Biochemist: The target is a methyltransferase family protein from Cytobacillus, possibly just one domain: MQRGNDTINGWTIDLLKIEENDVLLEVGISNGSTLNRIVNNTRVGKIWGLDLSNEMIKEAKKKNKKYIEDGFVELHKGNIISLPYTDSVFDKVLSVHTLYFWTDINQGFSEIHRVLKPGGKLFLSITINHKWKKCEGQKALIYYTQTR

The starting design is a 64-residue minibinder: PMSVREDMTLEERIEVVKRVLRESGENELADKLSELVEILGAKIINLYINPDYGVFIIEFEVED

Folding the sequences together gives this model.
């Protein structure tokens, strides 16, 4: 499968509003580039990473070796439908372009809900190739019930 | 072509995204998104769309 722009961009990082000492989980880290960029560009307290692929976890460990040694990053092999974490650990959960691979949507969300703290947030990022460029010459920015 | 207007509600934006996915041939992804939206309901608090990157982001919040 071809991976498009799988590494998180700055616009998305800004949306997460990562606060100092936030505890994050990224589900589906692949080679760990997104996780690495978050640690490099924010004051996150700790970020955990999970991927189904042992090979990807090995790659991600190499990429993030310094942060793992310093205790800022922790990586595990695992499946979203059975997360290897206890309840209410994370302030934020991020998943970049992984919905395609969720084998059981209800169970996957149930696990994310379980590991998120009350008031915690899930950000699900999905990449689309084309077709919805812009509305009438304007960039599509952040849209949530914005009125003009 | 599909467009997202600034005056769209969250529900309208979700429907635009589903339509874009289906027209792009991503029917399985659209089905999974539809299922997720049905499960989450009011827990979805925002949908952000950036066509320059070809990305959308769904934000959900866990209540107490």
């Amino acid at each position: 499968m071809q991976r498009g722009n799988d590494t998180i961009n700055g616009w998305t990082i800004d949306l997460l509003k990562i606060e100092e000492n936030d505890v994050l989980l990224e589900v589906g880290i692949s080679n760990g580039s997104t996780l690495n960029r978050i640690v490099n560009n924010t004051r996150v307290g700790k970020i955990w990473g999970l991927d189904l692929s042992n090979e990807m976890i090995k790659e991600a460990k190499k990429k993030n070796k310094k942060y793992i040694e310093d205790g800022f990053v922790e990586l595990h092999k695992g499946n979203i439908i059975s997360l290897p974490y206890t309840d209410s650990v994370f302030d934020k959960v991020l998943s970049v372009h992984t919905l395609y691979f969720w084998t059981d949507i209800n169970q996957g969300f149930s696990e994310i809900h379980r590991v998120l703290k009350p008031g915690g947030k899930l950000f699900l990022s999905i990449t689309i190739n084309h077709k919805w460029k812009k509305c009438e010459g304007q960039k599509a920015l952040i849209y949530y019930t914005q009125t003009r | 072509p599909m467009s997202v207007r600034e005056d769209m509600t969250l529900e309208e934006r979700i429907e635009v995204v589903k339509r874009v996915l289906r027209e792009s041939g991503e029917n399985e992804l659209a089905d999974k998104l539809s299922e997720l939206v049905e499960i989450l309901g009011a827990k979805i608090i925002n949908l952000y769309i950036n066509p320059d990157y070809g990305v959308f982001i769904i934000e959900f919040e866990v209540e107490d």

Where do they meet?

Structural biologist: Every structure and outcome here is a computational prediction, and none comes from an assay. The binder's second strand, G54 to V62, pairs through backbone hydrogen bonds with the target's G119 to I128. Its second helix lies against target L99 to F109, while its strands cover target W11 and L15.

Biochemist: Take the binder mutant L29I with I58K. What happens?

Structural biologist: L29 rests on target L99 and Y100, and I58 pairs with target L124 through its backbone. Predicted binding is greatly reduced. K58 keeps that pairing, but the pose shifts and binder L29I and K32 lose target Y100. Lysine may be poorly suited to a position between hydrophobic strand residues, though either change could be responsible.

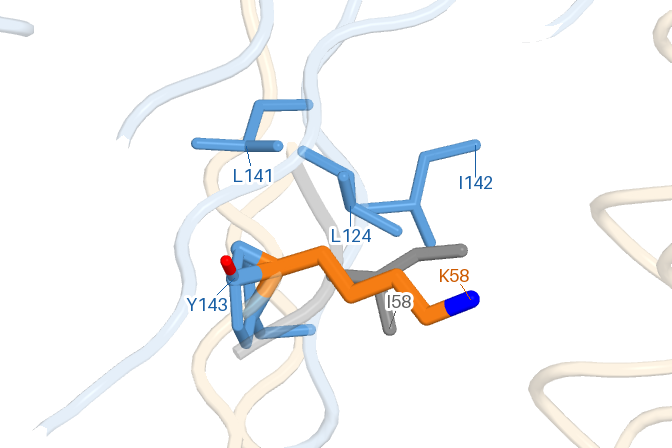
I58K near target L124, L141, I142 and Y143, with the old side chain gray, the new orange and target residues blue. Here and below, any dashes link polar atoms that lie close in one sampled model; some don't hold up in repeat predictions, and the text doesn't count them.

Biochemist: What about E35Q with I49V?

Structural biologist: E35 touches target I105, and I49 touches target W132. Predicted affinity increases, so this becomes the parent. Q35 stays on I105, while V49 meets target L141 and T145 in a shifted pose. The binder's first helix also reaches target C135, G137 and L141. That added surface may explain the gain, which belongs to the pair.

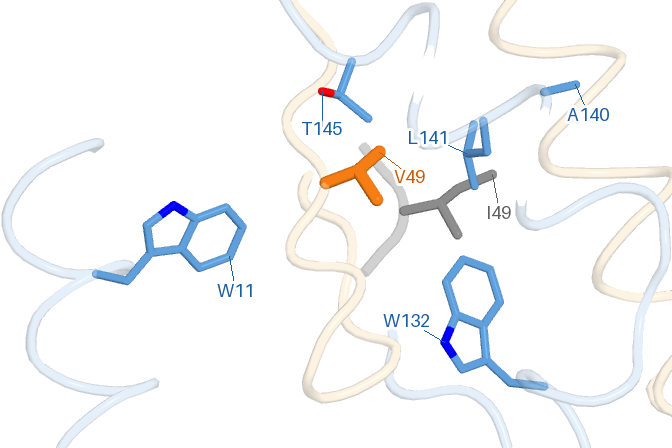
I49V with target W11, W132, A140, L141 and T145.

Biochemist: And E59N with D64Y on that parent?

Structural biologist: E59 lies on target K121 and F123, while D64 grazes target P118. This mutant ranks far lower. N59 hydrogen-bonds to target T12 and S125, and Y64 pairs with target G120. The binder strand has slipped along its partner, and the first helix loses contacts, which probably outweighs the new bonds.

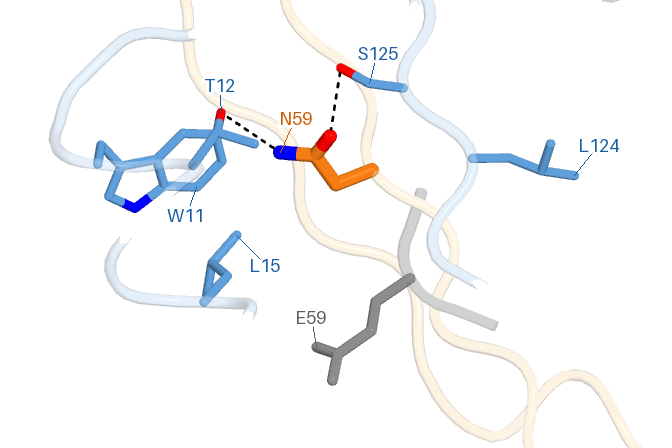
E59N with target W11, T12, L15, L124 and S125, the old binder overlaid on the new pose.

Biochemist: V20G with I39M?

Structural biologist: V20 nestles against target I128, W132 and G137, and I39 against target I105 and F109. The pair is predicted to impair binding. M39 trades I105 for N106, and G20 hardly reaches W132. Glycine removes hydrophobic surface and tends to loosen helices, which could explain why binder E23 also loses contacts.

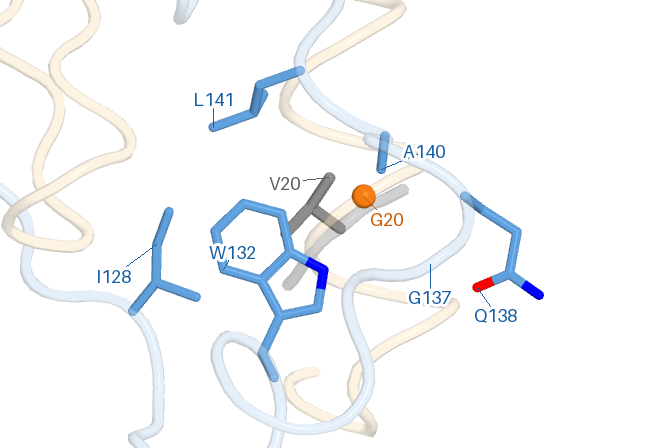
V20G with target I128, W132, G137 and L141.

Biochemist: How does F56D with E59Q fare?

Structural biologist: F56 covers target I126 and I128, and E59 sits on target K121 and F123. This is expected to be a much weaker binder. Q59 keeps those neighbors. D56 retains its backbone bond to I126 but no longer packs against it, and the pose moves. A carboxylate probably suits those isoleucines poorly.

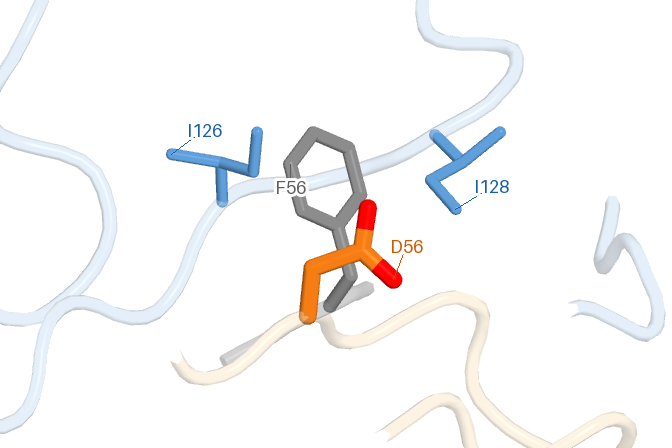
F56D with target I126 and I128.

Biochemist: M8Y with E26D?

Structural biologist: M8 touches target Y144, and E26 hydrogen-bonds to target N129. Predicted binding is essentially unchanged, so the parent stays. Y8 adds target A140, and D26 bonds to target Y100 instead. These loop positions seem accommodating.

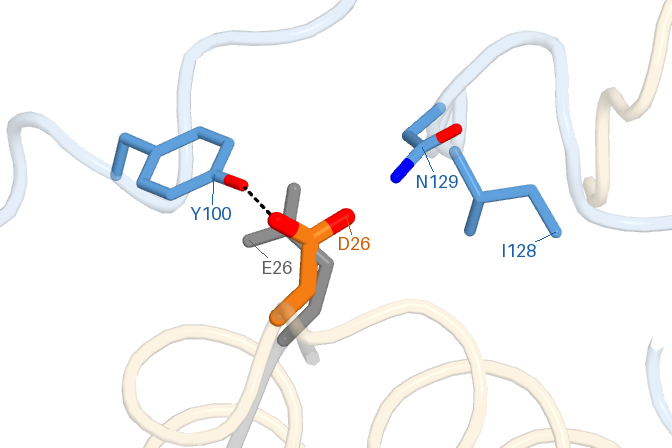
E26D with target Y100, I128 and N129.

Biochemist: What do K32N and Y53N do?

Structural biologist: K32 lies along target L99 and I105 and bonds to the backbone of target Y100 and W102. Y53 covers target G4, T7 and I8. Predicted affinity decreases. N32 bonds to the L99 backbone instead, and N53 keeps only I8. Both shorter side chains probably reach too little of the target.

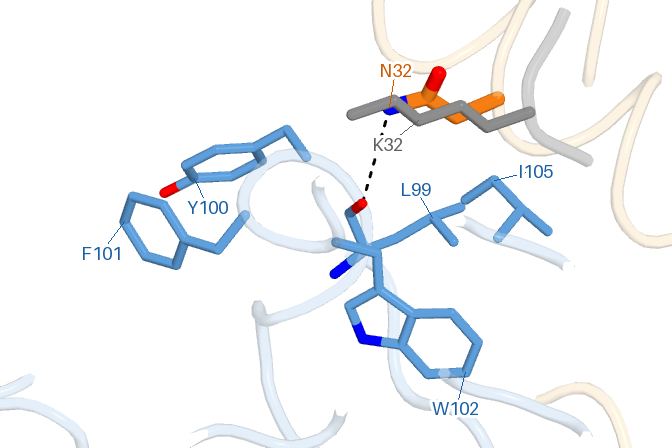
K32N with target L99, Y100, W102 and I105.

Biochemist: E6I with E59M?

Structural biologist: E6 skims target Y143 and Y144, and E59 contacts target K121 and F123. The mutant ranks lower. I6 settles on target Y144 and T147, while M59 keeps the same partners. Losing a negative charge beside K121 may matter, but the contacts give no clear explanation.

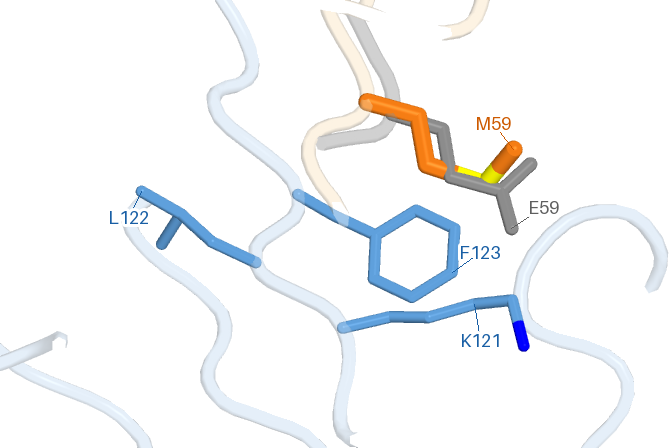
E59M with target K121, L122 and F123.

Biochemist: And L36N, G41A and V55A together?

Structural biologist: L36 packs against target I105 and F109, G41 brushes target H113, and V55 meets target I8, W11 and T127. Predicted binding is sharply reduced. N36 and A41 make no lasting contact, A55 makes only glancing ones, and the pose shifts. Stripping hydrophobic bulk from both helix and strand is the likely cost.

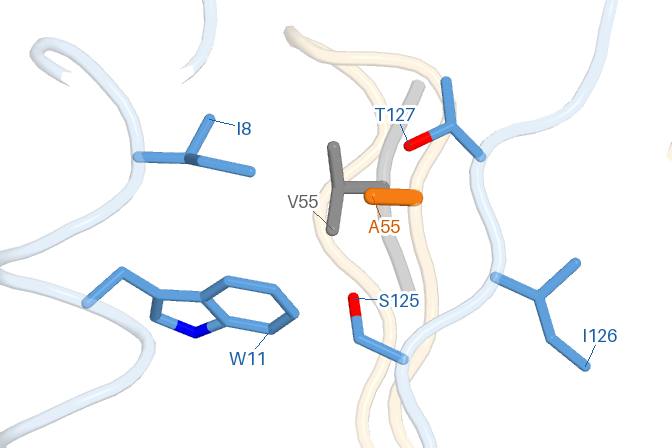
V55A with target I8, W11 and T127.

Biochemist: E6D with F56I?

Structural biologist: E6 is marginal, near target Y143 and Y144, whereas F56 spans target I126 and I128. The changes are predicted to impair binding. D6 has no stable partner. I56 keeps the backbone bond but packs only against I128, and binder L36 and I39 lose target F109. Hydrophobicity alone may not suffice at 56, where branching near the backbone could be awkward.

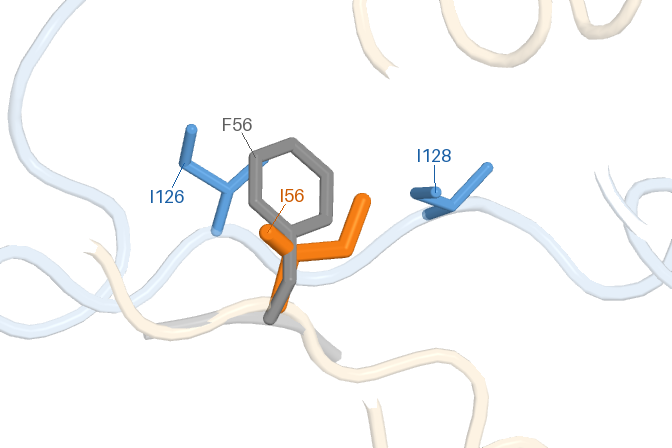
F56I with target I126 and I128.

Biochemist: R5F with E61Q?

Structural biologist: R5 just reaches target Y143, and E61 touches target G119. Predicted affinity is about the same. F5 packs and pairs with target Y144, and Q61 bonds to the G119 backbone. The first helix loses contacts, however, perhaps cancelling those gains.

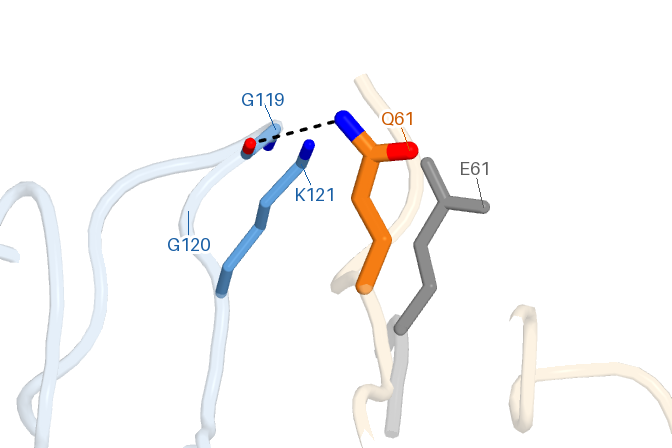
E61Q with target G119, G120 and K121.

Biochemist: What about D52P with F56D?

Structural biologist: D52 grazes target K133, while F56 pairs with target I126 and covers it and I128. Predicted affinity decreases steeply. P52 has no consistent contact, and in the shifted pose D56 loses both packing and pairing with I126. Aspartate at 56 is again suspect, though proline could also distort the preceding turn.

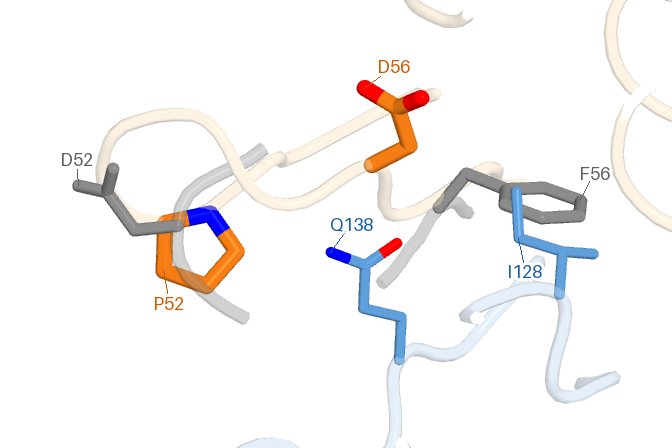
F56D and D52P with target I128 and Q138, the old binder overlaid on the new pose.

Biochemist: E6V with M8P?

Structural biologist: E6 lies loosely by target Y143 and Y144, and M8 rests on Y144. The mutant ranks level with the parent. P8 keeps Y144, and V6 finds no regular partner, suggesting that this loop contributes little.

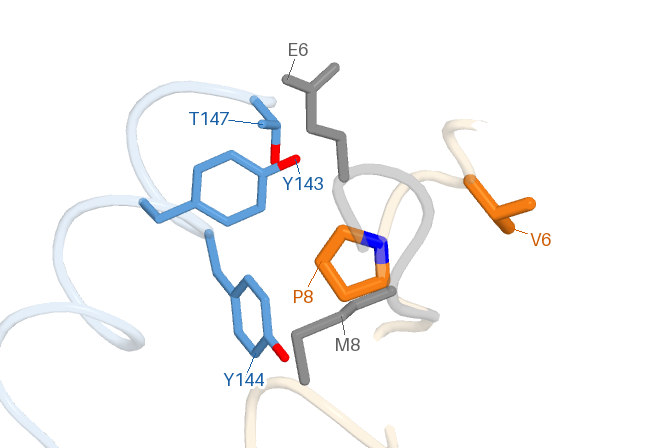
M8P and E6V with target Y143, Y144 and T147.

Biochemist: E6D, E26V and L36Y?

Structural biologist: E6 is peripheral, E26 bonds to target N129, and L36 sits on target I105 and F109. Predicted binding is improved, and all three changes enter the new parent. D6 has no lasting contact, V26 skims target I126, and Y36 keeps the leucine's partners. As the pose shifts, the first helix loses contacts, but binder Q35, I39 and L40 gain target N106, S110 and I112, respectively. A better seated second helix may be the reason.

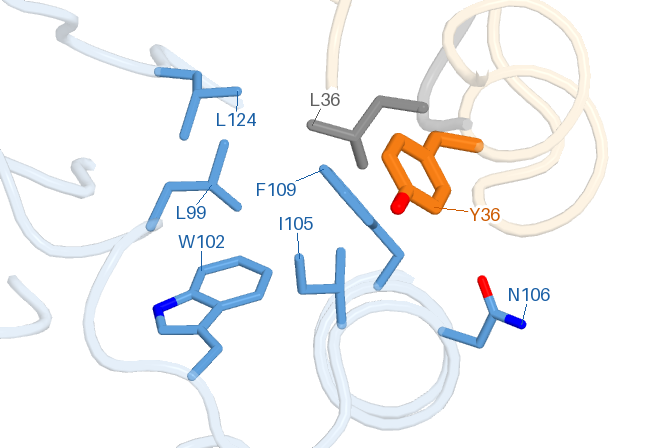
L36Y with target W102, I105, N106 and F109.

Biochemist: L21T, Y48F and I57Y on this parent?

Structural biologist: L21 scarcely meets target I126. Y48 covers target W11 and L15, and I57 fits among target W11, T12, F123 and S125. The mutant ranks much lower. T21 and F48 keep their contacts, but Y57 loses F123, and in the altered pose binder Y36 and I39 lose helix contacts. Tyrosine may be too bulky there, although T21 could also weaken the binder's core.

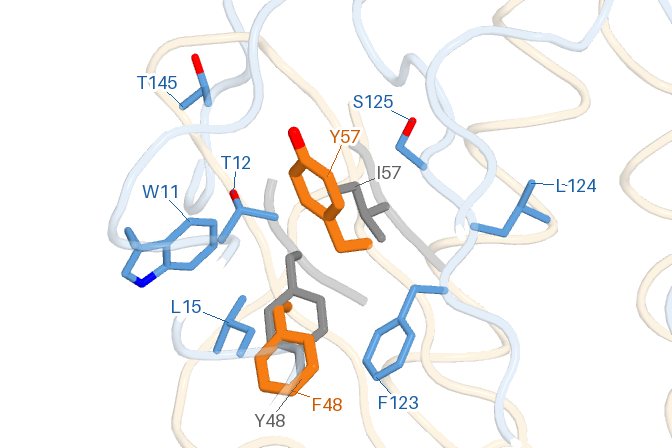
I57Y and Y48F with target W11, T12, L15, F123 and S125.

Biochemist: And Y36L with F56L?

Structural biologist: Y36 contacts target I105 and F109, and F56 contacts target I126 and I128. This is expected to be a stronger binder, and both changes are kept. The restored L36 adds target N106. L56 keeps the backbone bond and, unlike aspartate or isoleucine, packs against both target isoleucines. Leucine's shape plausibly suits both sites, though their contributions cannot be separated.

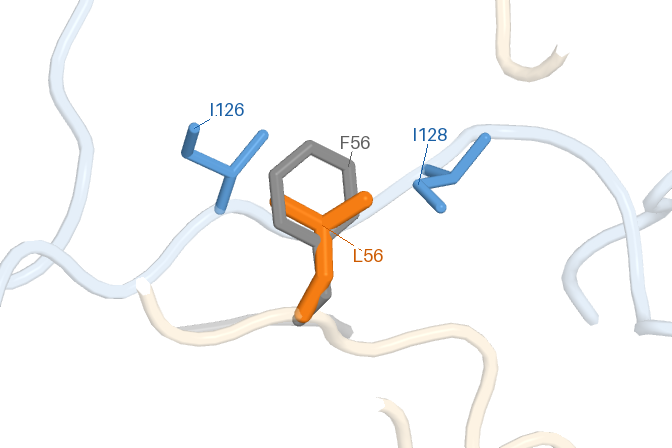
F56L with target I126 and I128.

Biochemist: Which design comes out best overall?

Structural biologist: That one, carrying E6D, E26V, E35Q, I49V and F56L. Its predicted binding is far better than the start's, with a confidently modelled interface. Its sequence is: PMSVRDDMTLEERIEVVKRVLRESGVNELADKLSQLVEILGAKIINLYVNPDYGVLIIEFEVED

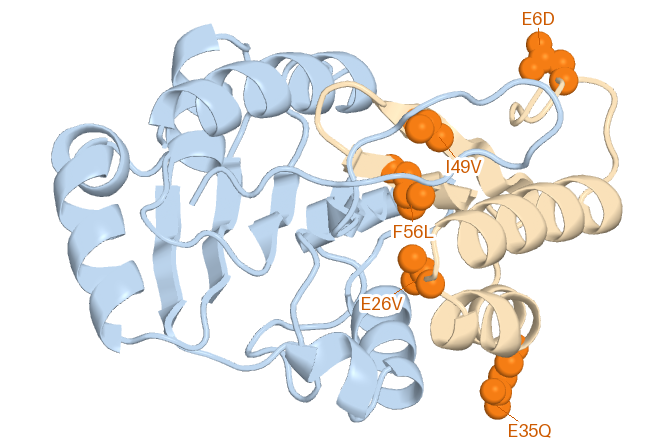
The final complex, with the target pale blue, the binder pale orange and side chains differing from the start as orange spheres.

Biochemist: So what does this target want from a binder?

Structural biologist: The predictions favor a strand at binder positions 54 to 62, paired in register with target G119 to I128. They favor leucine or phenylalanine at 56 to cover target I126 and I128, and hydrophobic V55, I57 and Y48 around target W11. F60 covers target L122 and L124, while E59 can form a salt bridge with target K121. On the binder's helix, they favor a long K32 and hydrophobic residues at 36, 39 and 40 against target I105 to H113. Binder positions 6 and 8 appear tolerant.

With the caution that changes always came in groups, the predictions argue against charge at 56 or 58, isoleucine at 56, tyrosine at 57, replacing E59, and shrinking 20, 32, 36, 53 or 55.